The target is the H/ACA RNA-protein complex protein Gar1 from unclassified Candidatus Bathyarchaeota.

Target sequence: MKRLQRVGHVLHLSSNRNLIVRAEGRLPKIGWKAVDENLKVVGEIFDIIGPVSSPYISIRPKTQNIESFVGKPVYVIVPSHEREKRKR

Starting minibinder sequence: MREKMERIEELSEKFLKNFKNLEVQEELIKLIRELSEEAGVPFYFPKDSAWDFAETIAEEVVAADPEDIFLNQ

Co-folded model of the target and the binder:
């Protein structure tokens, strides 16, 4: 069973060509799969950085035309075993 | 605290002119860590994305003031 969690909108590409997203809610974990609003593969969560009050998410792309994602929402697929751990 | 904020601004401008300057990147991250502790403003620090971190914070610092990042909520 899949569960999607919204991460935020893609702000821009970094100079390393990672997608930078300002987090809008719950933080994903590093390594989770990232998809767009049409469930198209975007990549994987690479790192969580910045102020805890206003964090940024770095996503390593696993697809082409990564510039097309700028300004679009991104979601993560929440692994089922992680749902059991999220009680903390 | 002000001295660190001014240095962070200087290093941010330098880093944005040359992203491959690892000395500037490392010093920038070190000062952000020190100021985070001094100001009591917690940060998520990079594991493998030091360039993304340094670039993202440097852009925020240049666009506004370090006080907006470290003293605003």
């Amino acid at each position: 069973m899949k569960r999607l969690q919204r991460v935020g909108h893609v702000l821009h590409l970094s100079s390393n060509r990672n997608l930078i997203v300002r987090a809008e809610g719950r933080l994903p974990k590093i390594g989770w799969k990232a998809v767009d609003e049409n469930l198209k593969v975007v990549g994987e969560i690479f790192d969580i950085i910045g102020p805890v009050s206003s964090p940024y998410i770095s996503i390593r792309p696993k697809t082409q035309n990564i510039e097309s994602f700028v300004g679009k929402p991104v979601y993560v697929i929440v692994p089922s075993h992680e749902r059991e751990k999220r009680k903390r | 605290m002000r001295e660190k904020m001014e240095r962070i601004e200087e290093l941010s401008e330098k880093f944005l002119k040359n992203f491959k300057n690892l000395e500037v990147q490392e010093e920038l991250i070190k000062l952000i860590r020190e100021l985070s502790e001094e100001a009591g403003v917690p940060f998520y620090f990079p594991k493998d994305s030091a360039w993304d971190f340094a670039e993202t914070i440097a852009e925020e610092v240049v666009a506004a003031d370090p006080e907006d990042i470290f003293l605003n909520q």

All structures and binding changes described here are computed predictions, not measurements.

## Mutant 1: Tyr44Arg

Tyr44Arg, in the binder's interface loop, leaves predicted binding about the same. Arginine keeps the backbone hydrogen bond to target Gly50 and the contacts with Ile48 and Ile49, but gives up those with Leu27, Val52 and Pro55. New contacts elsewhere, from binder Thr56 to target Ile20 and binder Glu59 to target His12, may compensate. The starting design remains the template, the running best on which the next mutant is built.

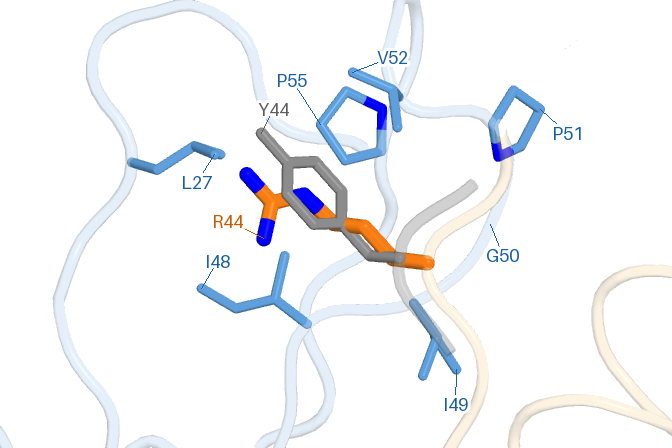
Tyr44Arg near target Leu27, Ile48, Ile49 and Val52, with the old side chain gray, the new one orange and target residues blue. Dashes in these pictures mark polar contacts in a single prediction; the text counts only contacts that most of the models share.

## Mutant 2: Phe53Tyr

With Phe53Tyr in helix 3, the binder is predicted to bind far more weakly. Phenylalanine rests against target Ile49, whereas the tyrosine mutant cannot be placed reliably on the target. This nonpolar site probably has no room or polar partner for the added hydroxyl. Phe53 stays.

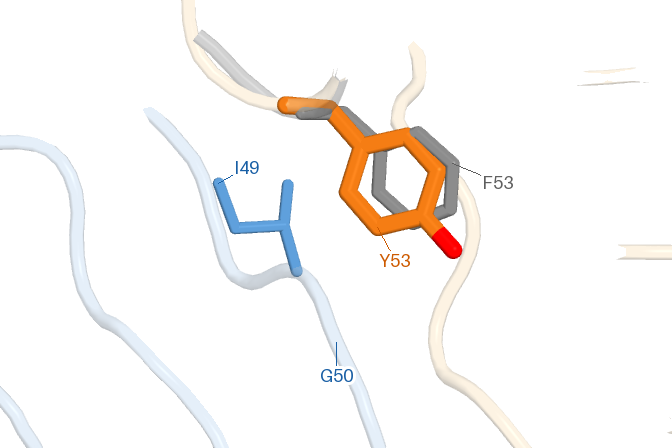
Phe53Tyr beside target Ile49 and Gly50.

## Mutant 3: Ser49Arg

The loop edit Ser49Arg is computed to be unfavorable. Serine fits against target Phe46 and Asp47 and hydrogen-bonds to Asp47 through both backbone and side chain. Arginine only grazes these residues, and binder Lys47 and Asp48 also lose their backbone bonds to target Asp47, suggesting that the long side chain displaces the loop. The edit is dropped.

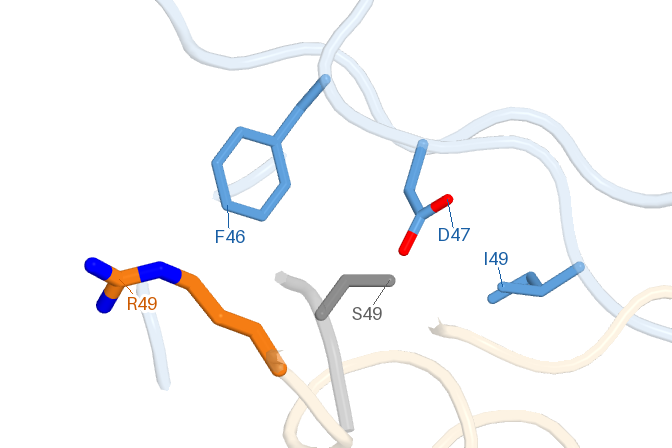
Ser49Arg with target Phe46, Asp47 and Ile49.

## Mutant 4: Phe43Met, Lys47Tyr, Asp48Met, Phe53Asp

Combining the loop edits Phe43Met, Lys47Tyr and Asp48Met with Phe53Asp in helix 3 is expected to give a much weaker binder. In the template, binder Phe43 covers target Gly50 and Pro51, and the backbone of binder residues 47 and 48 bonds to target Asp47. The mutant yields no trustworthy complex. A charge at position 53, facing target Ile49, is a plausible cause, but no edit is isolated and none is kept.

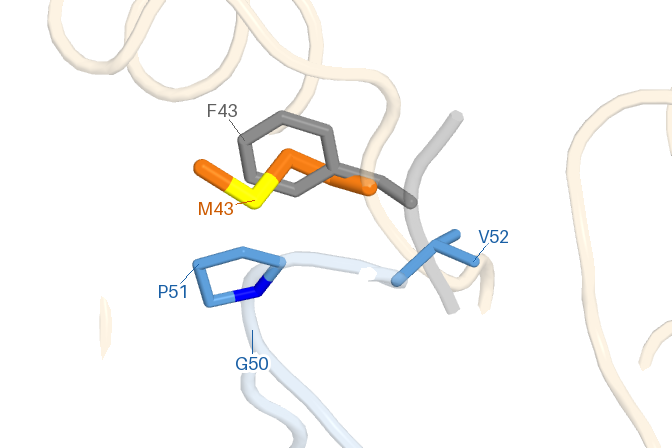
Phe43Met near target Gly50, Pro51 and Val52.

## Mutant 5: Phe43Leu, Phe45Val, Ser49Asn, Ile57Tyr

Phe43Leu, Phe45Val and Ser49Asn in the loop, with Ile57Tyr in helix 3, rank far lower than the template. The set shrinks aromatic side chains near target Pro51 and Ile48, enlarges the serine beside target Asp47, and adds a ring at position 57. The bound arrangement is too uncertain to show which change matters, and the template stands.

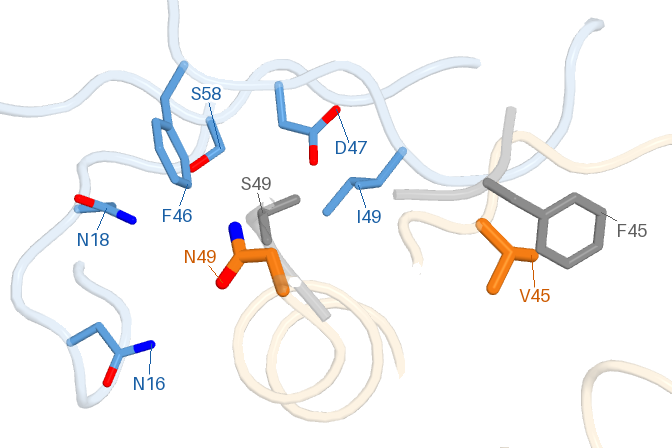
Ser49Asn and Phe45Val with target Asn16, Phe46, Asp47 and Ile49.

## Mutant 6: Asp48Asn

The loop mutant Asp48Asn is predicted to bind much more tightly. Asparagine retains the contact with target Phe46 and the backbone bond to Asp47, and adds a hydrogen bond to the Phe46 backbone, although binder Ser49 loses its side-chain bond and packing with target Asp47. The amide can donate a hydrogen bond where a carboxylate cannot, and removing a negative charge near target Asp47 probably helps too. This mutant becomes the template.

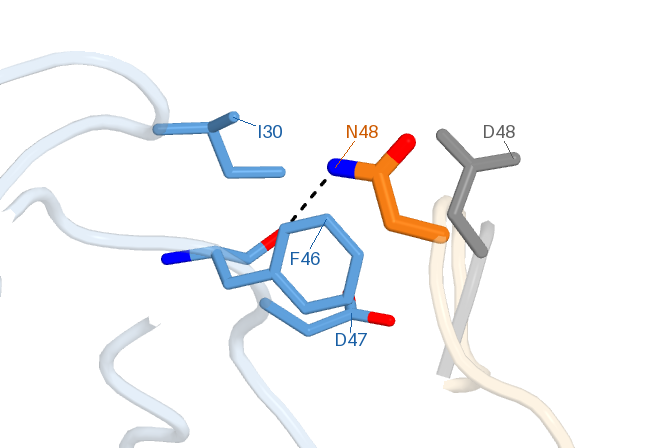
Asp48Asn beside target Ile30, Phe46 and Asp47.

## Mutant 7: Phe19Pro, Gly40Lys, Pro46Gly, Lys47Arg

Together, the loop edits Phe19Pro, Gly40Lys, Pro46Gly and Lys47Arg are computed to be unfavorable. Binder position 19 loses its contact with target Ser15, Lys40 makes no lasting contact, and Arg47 meets target Ile30 and Asp47 as lysine does. The lost ring or a more flexible loop at binder Gly46 could outweigh packing gained elsewhere, but the effects cannot be separated. The set is discarded.

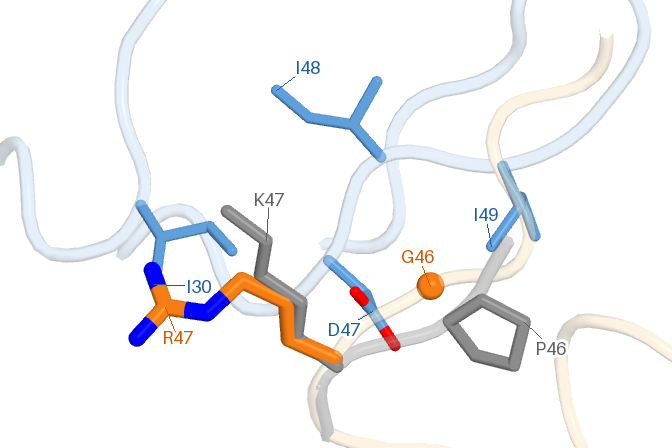
Lys47Arg and Pro46Gly near target Ile30, Asp47, Ile48 and Ile49.

## Mutant 8: Trp51Lys

Trp51Lys, in helix 3, is expected to make a stronger binder. Tryptophan lies against target Asn16, while lysine only brushes Ser15 and Asn16. Binder Ser49 now hydrogen-bonds to target Asn16, and binder Asp52 loses packing against target Ile20 and Ser58. The benefit may come from clearing a bulky ring out of a polar patch. Lys51 joins the template.

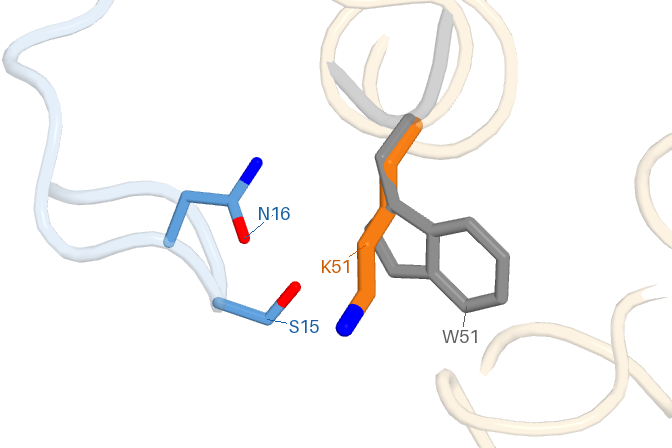
Trp51Lys next to target Ser15 and Asn16.

## Mutant 9: Glu59Arg

The charge reversal Glu59Arg, in helix 3, ranks level with the template. Glutamate hydrogen-bonds to target His12, and arginine leans on that residue instead, apparently an even trade. The template is unchanged.

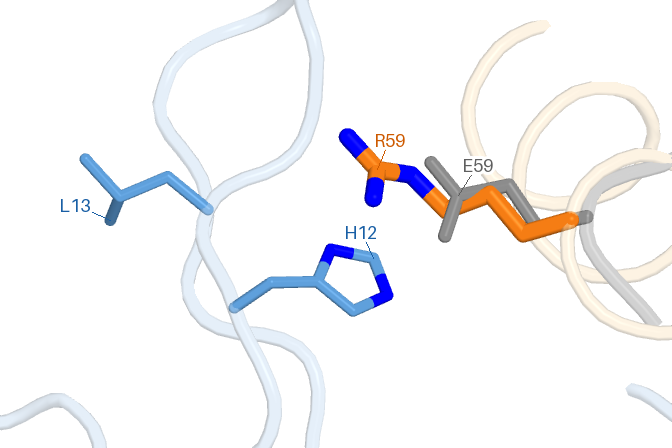
Glu59Arg with target His12 and Leu13.

## Mutant 10: Phe43Trp, Asn48Glu, Ser49Tyr, Glu55Leu

Much weaker binding is predicted for Phe43Trp, Asn48Glu and Ser49Tyr in the loop plus Glu55Leu in helix 3. No dependable complex emerges, so any explanation rests on the template. Glu48 restores a negative charge near target Asp47, Trp43 and Tyr49 add bulk to the binder's loop, and leucine cannot reproduce the side-chain hydrogen bonds from binder Glu55 to target Ser15. Any of these could contribute, and none is retained.

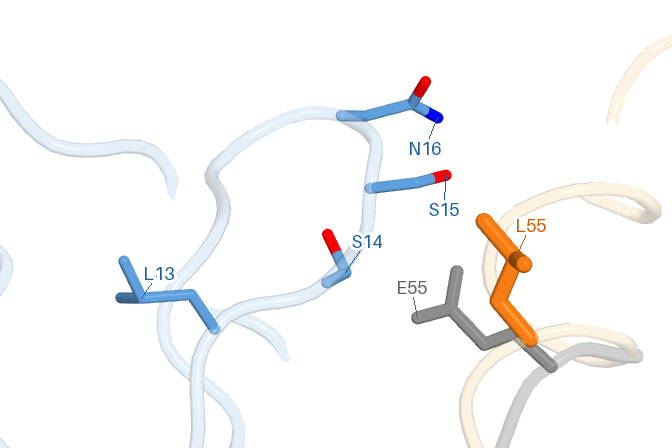
Glu55Leu near target Ser14, Ser15 and Asn16.

## Mutant 11: Leu28Met, Ile57Met, Glu59Arg, Asp65Gly

The mutant carrying Leu28Met, Ile57Met, Glu59Arg and Asp65Gly is predicted to bind more tightly. In helix 3, Met57 settles onto target Pro51, which isoleucine scarcely reaches, and Arg59 again lies against target His12. Binder Met28, in helix 2, and Gly65, in a loop, have no persistent target contact. Since Glu59Arg alone is neutral, the longer reach of Met57 is a reasonable explanation, though it is not tested separately. All four edits enter the template.

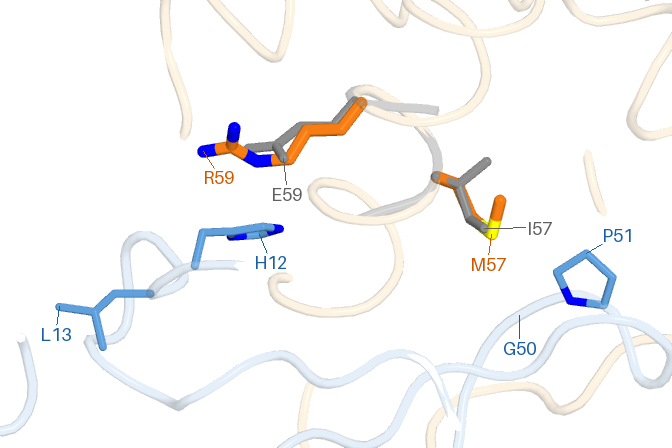
Ile57Met and Glu59Arg with target His12, Leu13, Gly50 and Pro51.

## Mutant 12: Thr56Tyr

Thr56Tyr, in helix 3, is expected to give a weaker binder. The new ring keeps threonine's contact with target Tyr56 and also reaches target Ile49. However, binder Met57 leaves target Pro51, and binder Glu60 loses its salt bridge to target Arg22 and its hydrogen bond to target Tyr56. The extra bulk appears to unseat this part of the helix, and threonine stays.

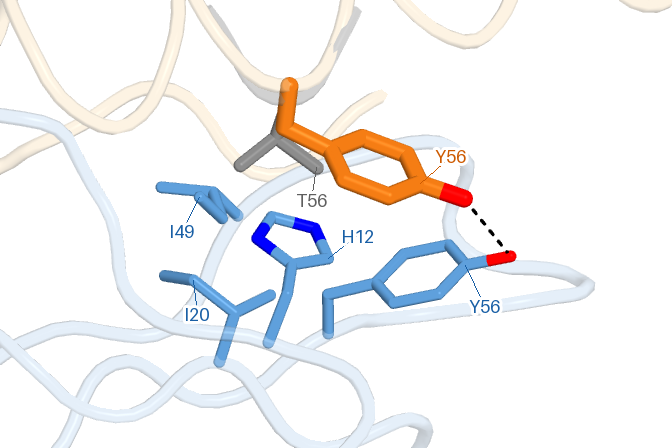
Thr56Tyr among target His12, Ile20, Ile49 and Tyr56.

## Mutant 13: Gln25Arg

Gln25Arg, in helix 2, is computed to be neutral. Neither side chain engages the target consistently, which probably explains the lack of effect. The edit is not adopted.

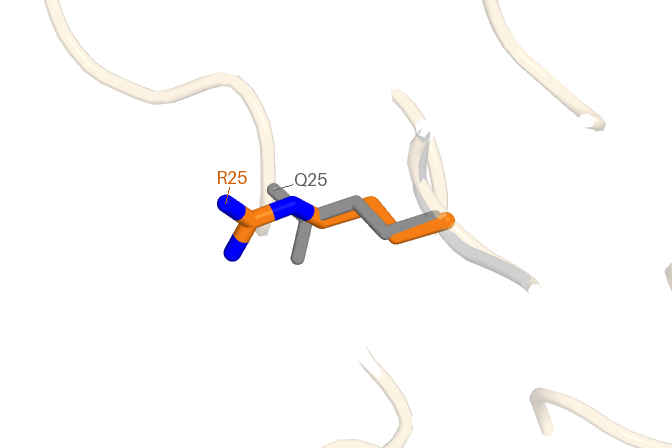
Gln25Arg, with no target residue close enough to be drawn.

## Mutant 14: Tyr44Leu

Predicted binding is essentially unchanged by the loop edit Tyr44Leu. Leucine loses target Leu27 and Pro55 but holds Ile48, Ile49, Val52 and the backbone bond to Gly50. As with arginine, the backbone bond and the packing on the isoleucines seem sufficient. The template keeps Tyr44.

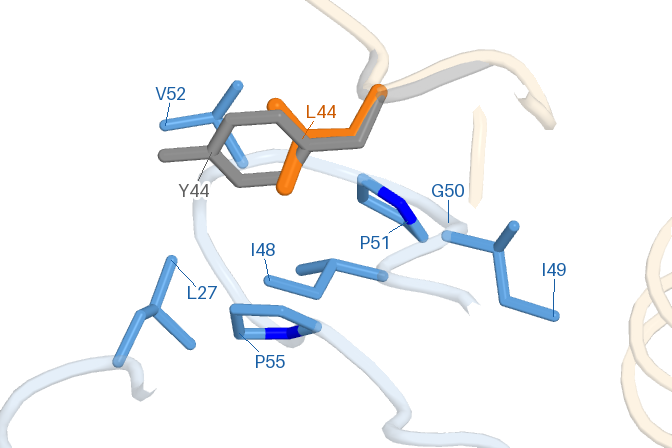
Tyr44Leu near target Leu27, Ile48, Ile49, Val52 and Pro55.

## Mutant 15: Lys51Ser

Lys51Ser, in helix 3, ranks about equal to the template. Serine forms a hydrogen bond to target Asn16, which lysine only skims, while binder Ser49 loses its own bond there. Binder Asp52 regains packing against target Ile20 and Ser58. The tie suggests that the earlier gain at position 51 reflects removal of tryptophan more than addition of charge. Lys51 remains.

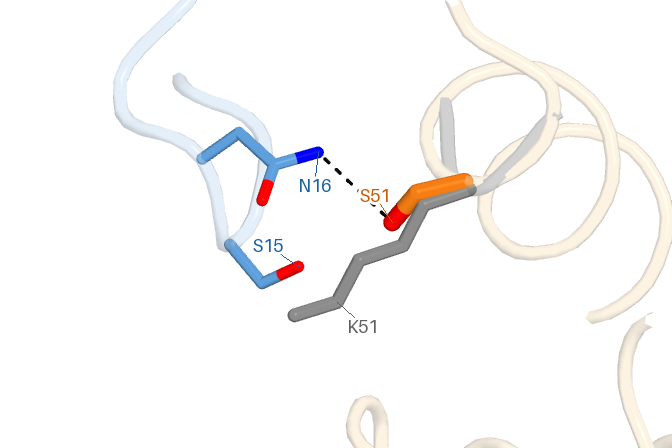
Lys51Ser beside target Ser15 and Asn16.

## Mutant 16: Tyr44Phe, Lys51Tyr, Thr56Asp, Arg59Leu

With Tyr44Phe in the loop and Lys51Tyr, Thr56Asp and Arg59Leu in helix 3, the binder is predicted to bind more weakly. Its Phe44 preserves the tyrosine's contacts, Tyr51 engages target Ser15 and Asn16, and Asp56 hydrogen-bonds to target His12, which binder Leu59 hardly reaches. Binder Ser49 and Asp52 lose their bonds to target Asn16, and binder Glu55 its packing against target Ser14. A ring at position 51 may disturb this polar network, though the other edits could share the cost. The set is dropped.

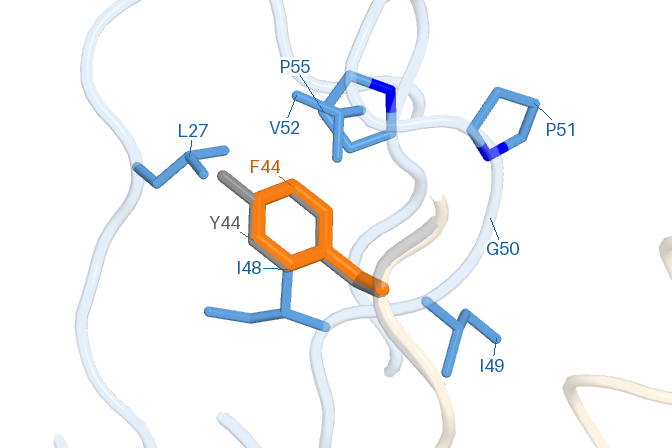
Tyr44Phe with target Leu27, Ile48, Ile49, Val52 and Pro55.

## Mutant 17: Asn48Thr

The loop mutant Asn48Thr is expected to bind about as well as the template. Threonine maintains the hydrogen bonds to target Phe46 and Asp47 and adds some packing against Asp47. A small, uncharged hydrogen-bond donor thus seems to be what this position needs. Asn48 is kept.

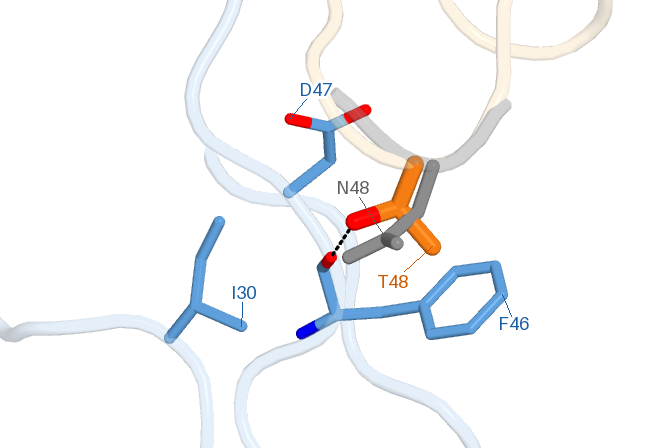
Asn48Thr next to target Ile30, Phe46 and Asp47.

## Mutant 18: Ile69Met

Ile69Met, in helix 4, makes no appreciable difference to computed binding. Both side chains make only glancing contact with target Pro51, presumably too little to matter. The template keeps isoleucine.

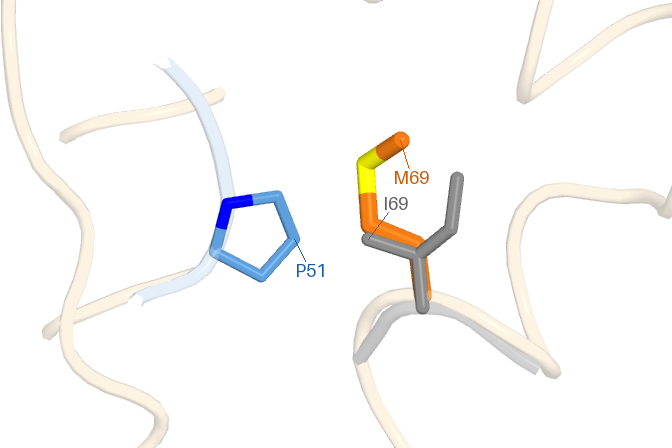
Ile69Met near target Pro51.

## Final design and target preferences

The best design is mutant 11, which carries Leu28Met, Asp48Asn, Trp51Lys, Ile57Met, Glu59Arg and Asp65Gly and is predicted to bind far more tightly than the start.

Final sequence: MREKMERIEELSEKFLKNFKNLEVQEEMIKLIRELSEEAGVPFYFPKNSAKDFAETMAREVVAAGPEDIFLNQ

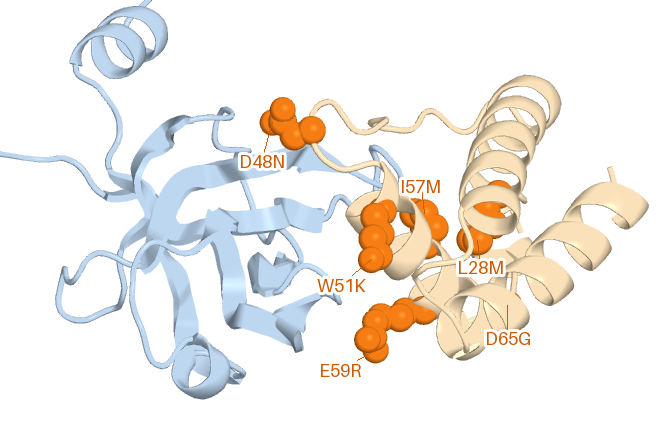
The final complex, with the target pale blue, the binder pale orange and side chains that differ from the start shown as orange spheres.

The predictions favor a binder loop whose backbone hydrogen-bonds to target Asp47, Gly50 and Val52. Within that loop, they prefer a small neutral donor, asparagine or threonine, at position 48 and a compact serine at 49. Binder Phe43 covers target Gly50 and Pro51, though it is never varied alone, while position 44 accepts tyrosine, leucine or arginine.

Along binder helix 3, the favored pattern is phenylalanine at 53 against target Ile49, lysine or serine at 51, a modest side chain such as threonine at 56, and possibly methionine at 57 against target Pro51. Position 59 takes either glutamate or arginine. Binder Asp52 and Glu55 bond to the polar patch around target Ser14 to Asn18, and binder Glu60 pairs with target Arg22, although their individual contributions are untested. The predictions argue against aspartate at binder position 48, much added bulk at 49 or 56, a large aromatic ring at 51, and even a single added hydroxyl on Phe53.